# A two-helix minibinder on a Leptospira DUF218 protein

The starting design is an 89-residue minibinder that lays two helices against a DUF218 domain-containing protein from Leptospira.

Target sequence, possibly one domain of the protein: MHSNVALVLGNKVELNGLPSDRLKARLDRTVYLYQSNLIQKIIVSGGMGKEGFDEARVMKDYLIKQGIDSNHITPDNQGYTTEKSAKNLKVILDSNFKESILIISQYYHLNRAAFLVRKAGFLNVKTSFARYLEFRDFYSIFRETVALPYVMIFN

Starting binder: SKKERIELILEFPLQYLSSVYERLKEMYPEQKEKIEKVKKKIKKKGDDDDDDEEELKKAIKQLITIEMLITFVSFLLFFFSSLLSAAKA

Computed backbone of the complex, before any changes:
């Protein structure tokens, strides 16, 4: 599978300024895909956490430290929600809806994320899940089971 | 109609949960392979490094968590499938 642009969705940054385990796993998946020549450009999308960290900046810095060319990483520091990240992607890519998009997030989140990116207008959307899970995922799966039908029916 | 809305509400969770189930099923053998790699790493060093032992414990915990999540999602799939069958009857 080959996609030109990866959209890496943000998650919590810890008090020490490092990515959470969930966020680190998304970034590690991104590194793997980039090093495998399966993606060429990376958009990291996040907001400002309560701790004052710019999530997109933390994500970009992590990827640079892992050897990814900084010119291939575009931060979006206004991605406070999945829907906002999808809309911002449209602006960043200058409405090039034919662009091939690979969404990187947790396995339980990808269905809603893909729906929102397609709703923004993108025609070629694929997903790749981070290889990470934890006990909180029981709650996350339950929440997404309700949230996805709601978004699909009422948007 | 009311019946159509109930069927739609039940079909979307089934589609979603099927996707989640397949992703969990994909991770299970990958995690088993990771555990074997960590075991080989410990064996090659010839001593017990506390960091390597902790890595093994975390990897095993991840495998158990995957098994529990697969069971949970399988139950939800059965539950929603049963509700959908009842709604169509």
């Amino acid at each position: 599978m080959h996609s030109n642009v990866a959209l890496v969705l943000g998650n919590k940054v810890e008090l020490n300024g490092l990515p959470s385990d969930r966020l680190k796993a998304r970034l590690d998946r991104t590194v793997y895909l980039y090093q495998s020549n399966l993606i060429q450009k990376i958009i990291v999308s996040g907001g400002m956490g309560k701790e004052g960290f710019d999530e997109a900046r933390v994500m970009k810095d992590y990827l640079i430290k892992q050897g990814i060319d900084s010119n291939h990483i575009t931060p979006d520091n206004q991605g406070y929600t999945t829907e906002k990240s999808a809309k911002n992607l449209k602006v960043i890519l200058d409405s090039n809806f034919k662009e091939s998009i690979l969404i990187i997030s947790q396995y339980y989140h990808l269905n809603r994320a893909a729906f929102l990116v397609r709703k923004a207008g993108f025609l070629n959307v694929k997903t790749s899940f981070a290889r990470y899970l934890e006990f909180r995922d029981f709650y996350s799966i339950f929440r997404e089971t309700v949230a996805l039908p709601y978004v699909m029916i009422f948007n | 109609s009311k019946k159509e809305r109930i069927e739609l509400i039940l079909e979307f969770p089934l589609q979603y949960l099927s996707s989640v189930y397949e992703r969990l099923k994909e991770m299970y053998p990958e995690q088993k392979e990771k555990i074997e790699k960590v075991k080989k790493k410990i064996k090659k060093k010839g001593d017990d490094d506390d960091d390597d032992e902790e890595e093994l414990k975390k990897a095993i915990k991840q495998l158990i968590t995957i098994e529990m999540l697969i069971t949970f999602v399988s139950f939800l799939l059965f539950f929603f499938s049963s509700l959908l069958s009842a709604a169509k009857a």

Helix 1 runs from a hydrophobic target patch at P149, M152 and I153, past Y107, Y108 and N111, to F129 and R131. Helix 2 covers target L133, F135, F138 and I141. Throughout, residues numbered above 100 are the target's and the rest are the binder's.

Each step makes substitutions in the reference, the best design so far, and they carry forward only if it is bettered. All structures and effects here are predicted by models, with no experimental testing.

## Helix 1 along the target's last helix

With F12E/L24M/E30D/F80P, predicted binding is reduced. Binder F12 covers target P149, M152 and I153, whereas glutamate reaches only M152, and its charge probably suits the patch poorly. P80 loses target T145 and may distort helix 2, while M24 and D30 keep their predecessors' contacts.

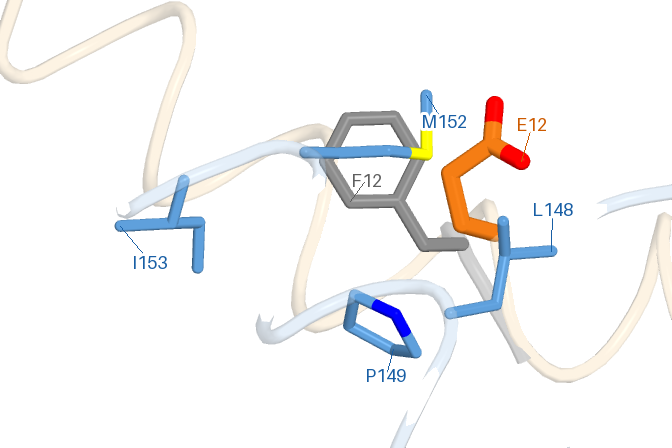
F12E beside target P149, M152 and I153, with the old side chain gray, the new one orange and target residues blue. Throughout, dashed lines are the polar contacts of just the one model drawn; only those that persist from model to model count as bonds in the text.

Y16F/K61A/Q62L/M68W leaves predicted binding about the same. Binder F16 retains tyrosine's packing but lacks its hydrogen bond to the target Y108 backbone, and L62 likewise gives up a bond to L133. Neither bond appears essential, nor do the contacts that positions 61 and 68 lose with target F135.

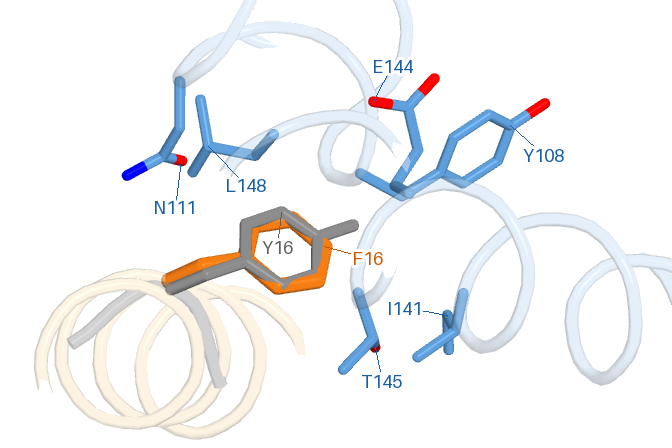
Y16F among target Y108, N111, E144, T145 and L148.

Y16H/M68K is computed to be roughly neutral. Histidine trades target Y108 for hydrogen bonds with N111, perhaps offsetting the one that binder S19 loses there. K68 lets go of target F135 but still lies against F138.

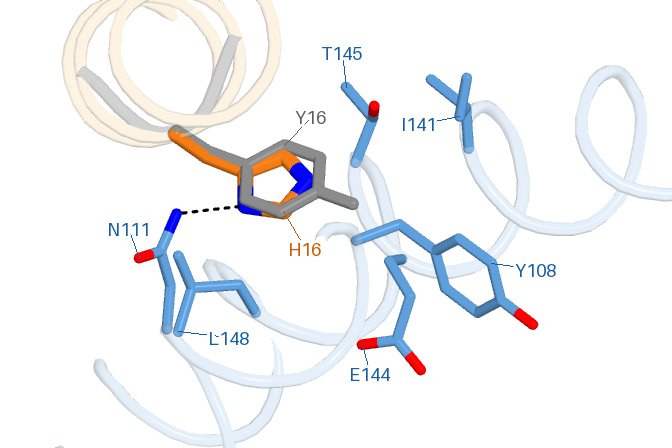
Y16H with target Y108, N111 and E144.

P13M/M27I improves predicted binding and becomes the reference. Binder M13 touches target T145 and V146, where proline meets T145 and P149. I27 stays against target F129, R131 and L133 but loses Y107. Replacing proline restores a backbone NH and may steady helix 1, though neither substitution is tested alone.

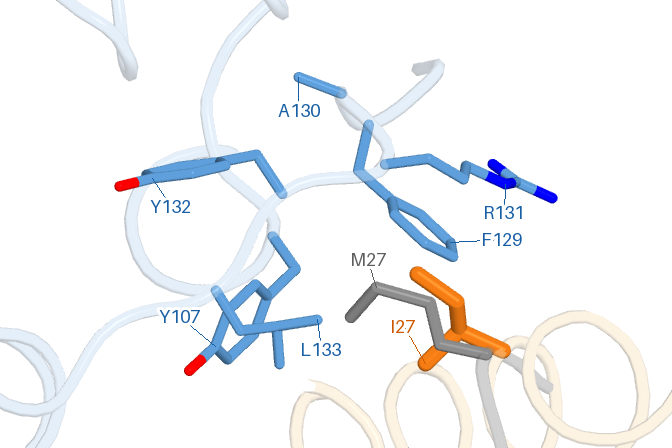
M27I near target Y107, F129, R131 and L133.

## Around target Y107, Y108 and N111

After Y16M/E26Q, predicted binding is essentially unchanged. Methionine fills the same site as binder Y16, without the hydrogen bond. Q26 stays on target F129 but cannot form glutamate's salt bridge with R131, suggesting that this charge pair is dispensable.

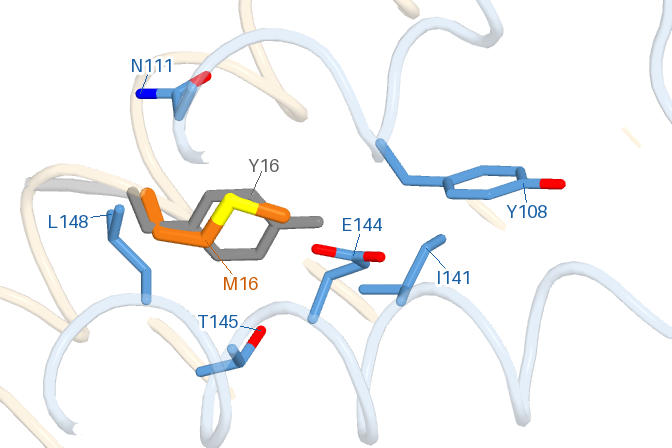
Y16M against target Y108, N111, T145 and L148.

Y16N/L17F also makes little computed difference. The small asparagine keeps only target N111 and L148, while binder F17 extends leucine's T145 contact to I141 and E144. The larger neighbor may cover surface that position 16 vacates. Binder F12 also shifts from target P149 and I153 toward F115.

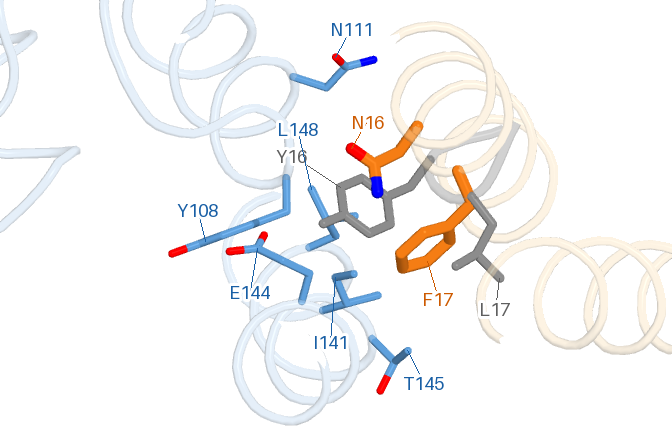
Y16N/L17F facing target N111, I141, E144, T145 and L148.

L8Y/F12Y/R23K/L76F is expected to hurt. Binder R23 hydrogen-bonds to target N111 and the Y107 backbone; lysine, lacking arginine's broad, forked tip, makes neither bond. Both new tyrosines lose target I153, and F76 finds no lasting partner. Either the polar losses or the thinner packing could be responsible.

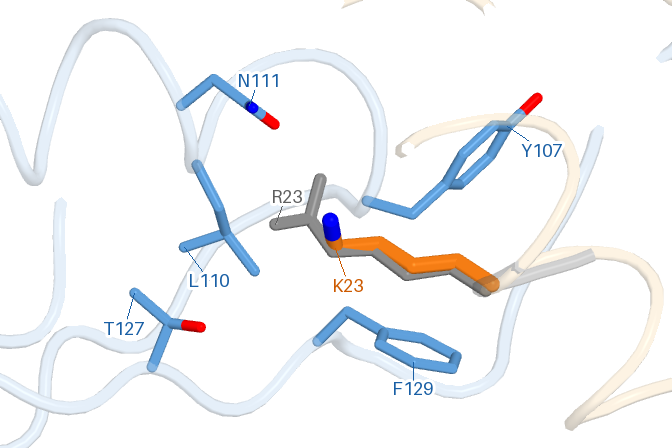
R23K beside target Y107, L110, N111 and F129.

Y16K/E26A/Q62D/L69K is computed to be strongly unfavorable. The variant cannot be placed reliably on the target, so there are no new contacts to read. In the reference, binder Y16 and L69 are both closely packed, the latter against target L133, D137 and F138. Burying charges at these sites is a plausible cost, although the step changes other residues too.

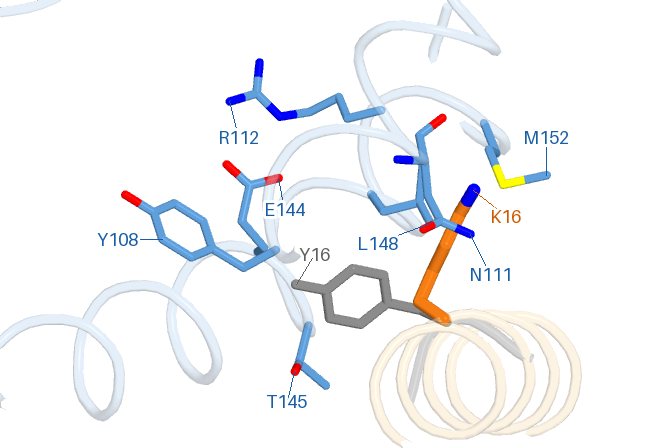
Y16K, overlaid on the reference pose, near target Y108, N111, R112 and E144.

Predicted binding holds steady with S19D/E22S. Aspartate preserves serine's hydrogen bond to target N111, and binder position 22 has no persistent target contact before or after.

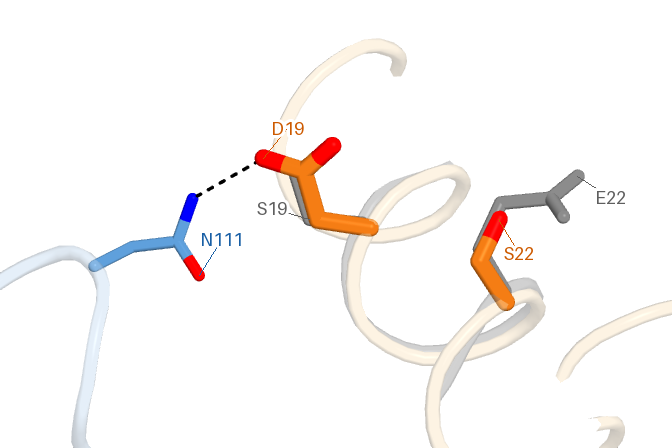
S19D/E22S with target N111.

Y16H/K37E/S82T/A87V is expected neither to help nor to hurt. Histidine again bonds to target N111 in place of Y108 and remains against E144, T145 and L148. The other substitutions lie outside the stable interface.

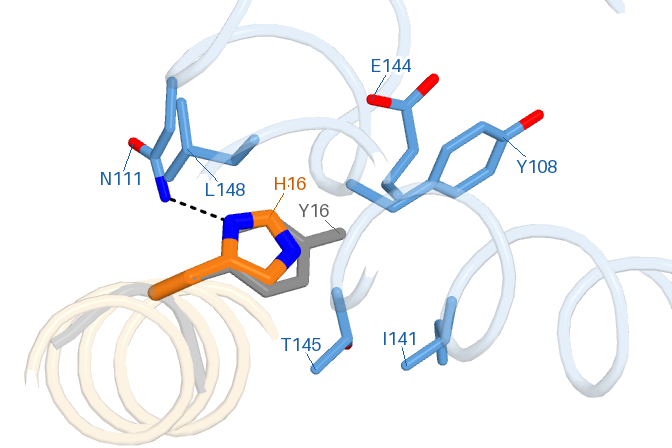
Y16H amid target Y108, N111, T145 and L148.

## The L133 to F138 stretch and the P149 patch

F12Y/L24V/L69F/F80Y sharply reduces predicted binding. Binder Y12 loses target P149 and I153, and Y80 has no steady partner. V24 adds target L133 and F69 adds F135 and I141, yet binder V20, I27 and T65 each lose a contact. The bulkier ring at 69 may unsettle the surrounding fit, and a hydroxyl at 12 may suit its nonpolar site badly.

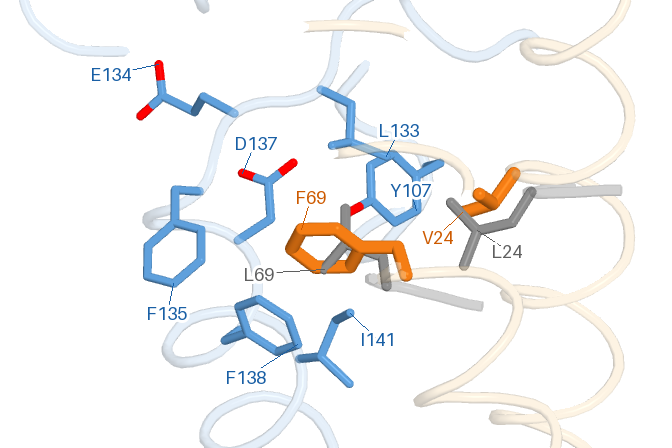
L69F/L24V near target Y107, L133, F135, F138 and I141.

Y16Q/F80Y has little effect on predicted binding. Glutamine keeps the bond to the target Y108 backbone and adds one to N111, with somewhat less packing. Binder F80 only grazes target T145, and Y80 makes no lasting contact. F80Y alone therefore seems unlikely to explain the previous step.

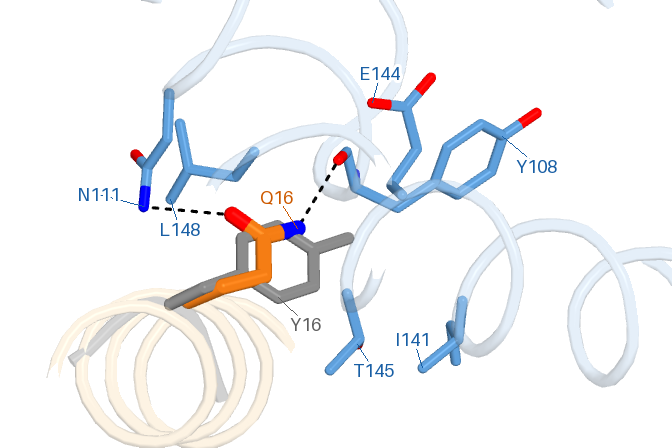
Y16Q alongside target Y108, N111 and E144.

F12I/E26Q/T65L/F72Y is computed to be favorable, and this design takes over as the reference. Binder I12 keeps target P149, M152 and I153 and adds L148. L65 spans target L133, E134 and F135, where threonine meets only E134. Y72 preserves the ring's packing on target F138 and I141 and adds a hydrogen bond to the F138 backbone. Q26 again gives up the R131 salt bridge. Broader hydrophobic coverage and the new bond may each contribute, but their shares cannot be separated.

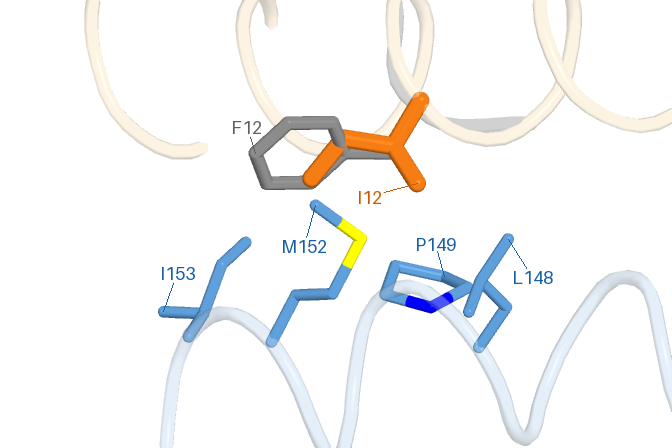
F12I against target L148, P149, M152 and I153.

## Target N111, I141 and the interface edges

With R5G/S19H, predicted binding stays level. Glycine removes binder R5's contact with target F154, while histidine keeps the N111 hydrogen bond and also rests against that residue. Both effects may be small, or they may cancel.

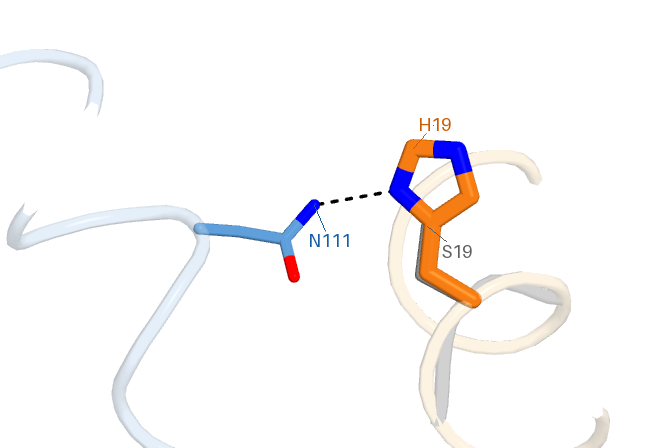
S19H next to target N111.

V20I/Q62I comes out about even in the predictions. The extra carbon at binder position 20 reaches target Y108 as well as Y107 and I141. Against that gain, I62 cannot hydrogen-bond to the L133 backbone, and binder R23 and L69 shed some packing.

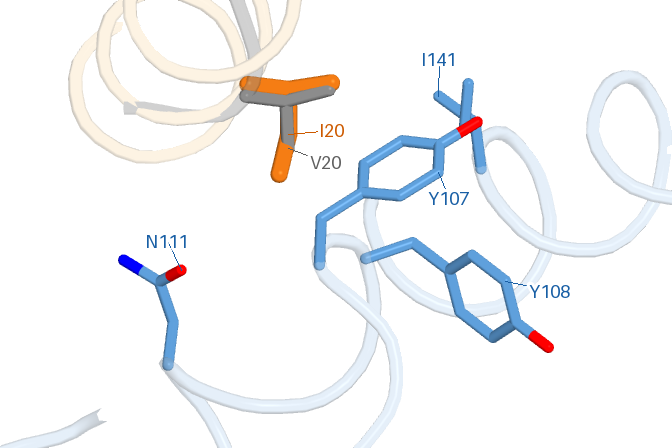
V20I among target Y107, Y108 and I141.

L8V/Y16N/V20S/L69A leaves predicted binding largely unchanged. Binder V8 holds target I153, and N16 packs less but hydrogen-bonds to T145. S20 loses target I141, and A69 keeps only F138. Binder F80 picks up target F142, but the contacts do not really explain why so much trimming is tolerated.

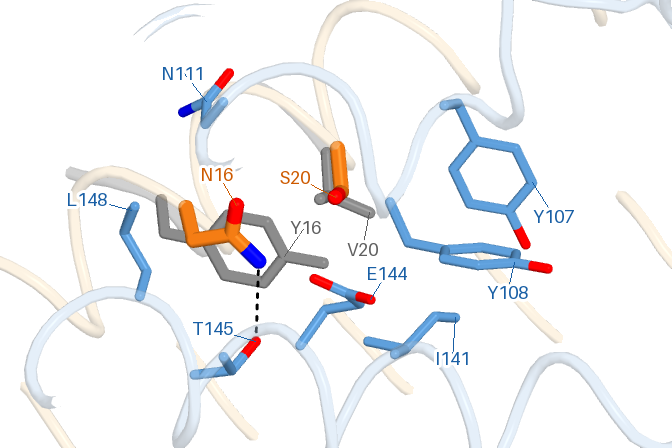
Y16N/V20S near target Y107, I141, T145 and L148.

S19E/L76M is computed to be neutral too. Glutamate maintains the bond to target N111. Binder M76 reaches target F142 and T145, where leucine merely brushes I141, but V20 loses its own I141 contact, possibly offsetting the gain.

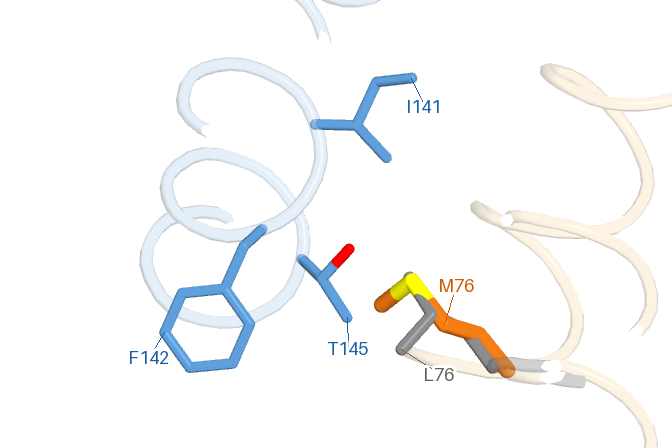
L76M beside target I141, F142 and T145.

## The whole interface

The best design overall carries P13M/M27I and F12I/E26Q/T65L/F72Y. Its predicted binding is improved over the start, and its interface is modelled with confidence.

Final binder: SKKERIELILEIMLQYLSSVYERLKQIYPEQKEKIEKVKKKIKKKGDDDDDDEEELKKAIKQLILIEMLITYVSFLLFFFSSLLSAAKA

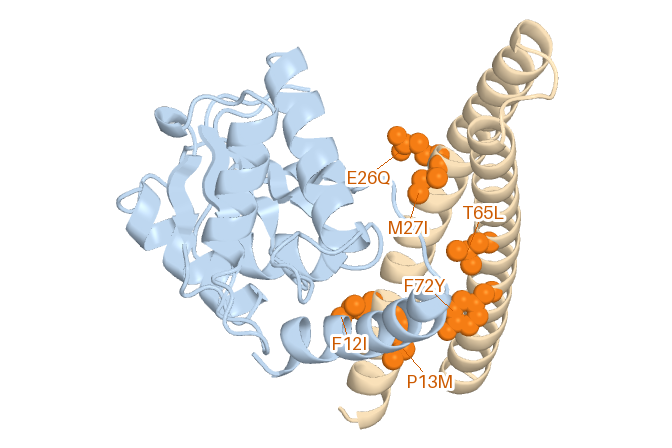
The final complex, with the target pale blue, the binder pale orange and side chains that differ from the start as orange spheres.

The predictions favor nonpolar coverage from both helices. On helix 1, that means aliphatic side chains: I12 on the target's P149 patch, M13 beside T145, and I27 against F129 and L133. On helix 2, it means L65 and L69 along the L133 to F138 stretch, with Y72 supplying both a ring and a bond to the target backbone. Binder R23 appears worth keeping for its bonds to target Y107 and N111. All these preferences are inferred from grouped substitutions.

Other sites look permissive. Binder position 16, despite its extensive contacts, accepts F, H, M, N and Q, and position 19 accepts varied polar partners for target N111. The salt bridge from position 26 seems optional.

The substitutions to avoid are those seen only in steps with reduced predicted binding, especially glutamate or tyrosine at binder position 12, lysine at 16 or 23, and proline at 80. At position 69, alanine is tolerated while lysine and phenylalanine accompany the largest predicted losses, so charge or extra bulk looks riskier there than a smaller side chain.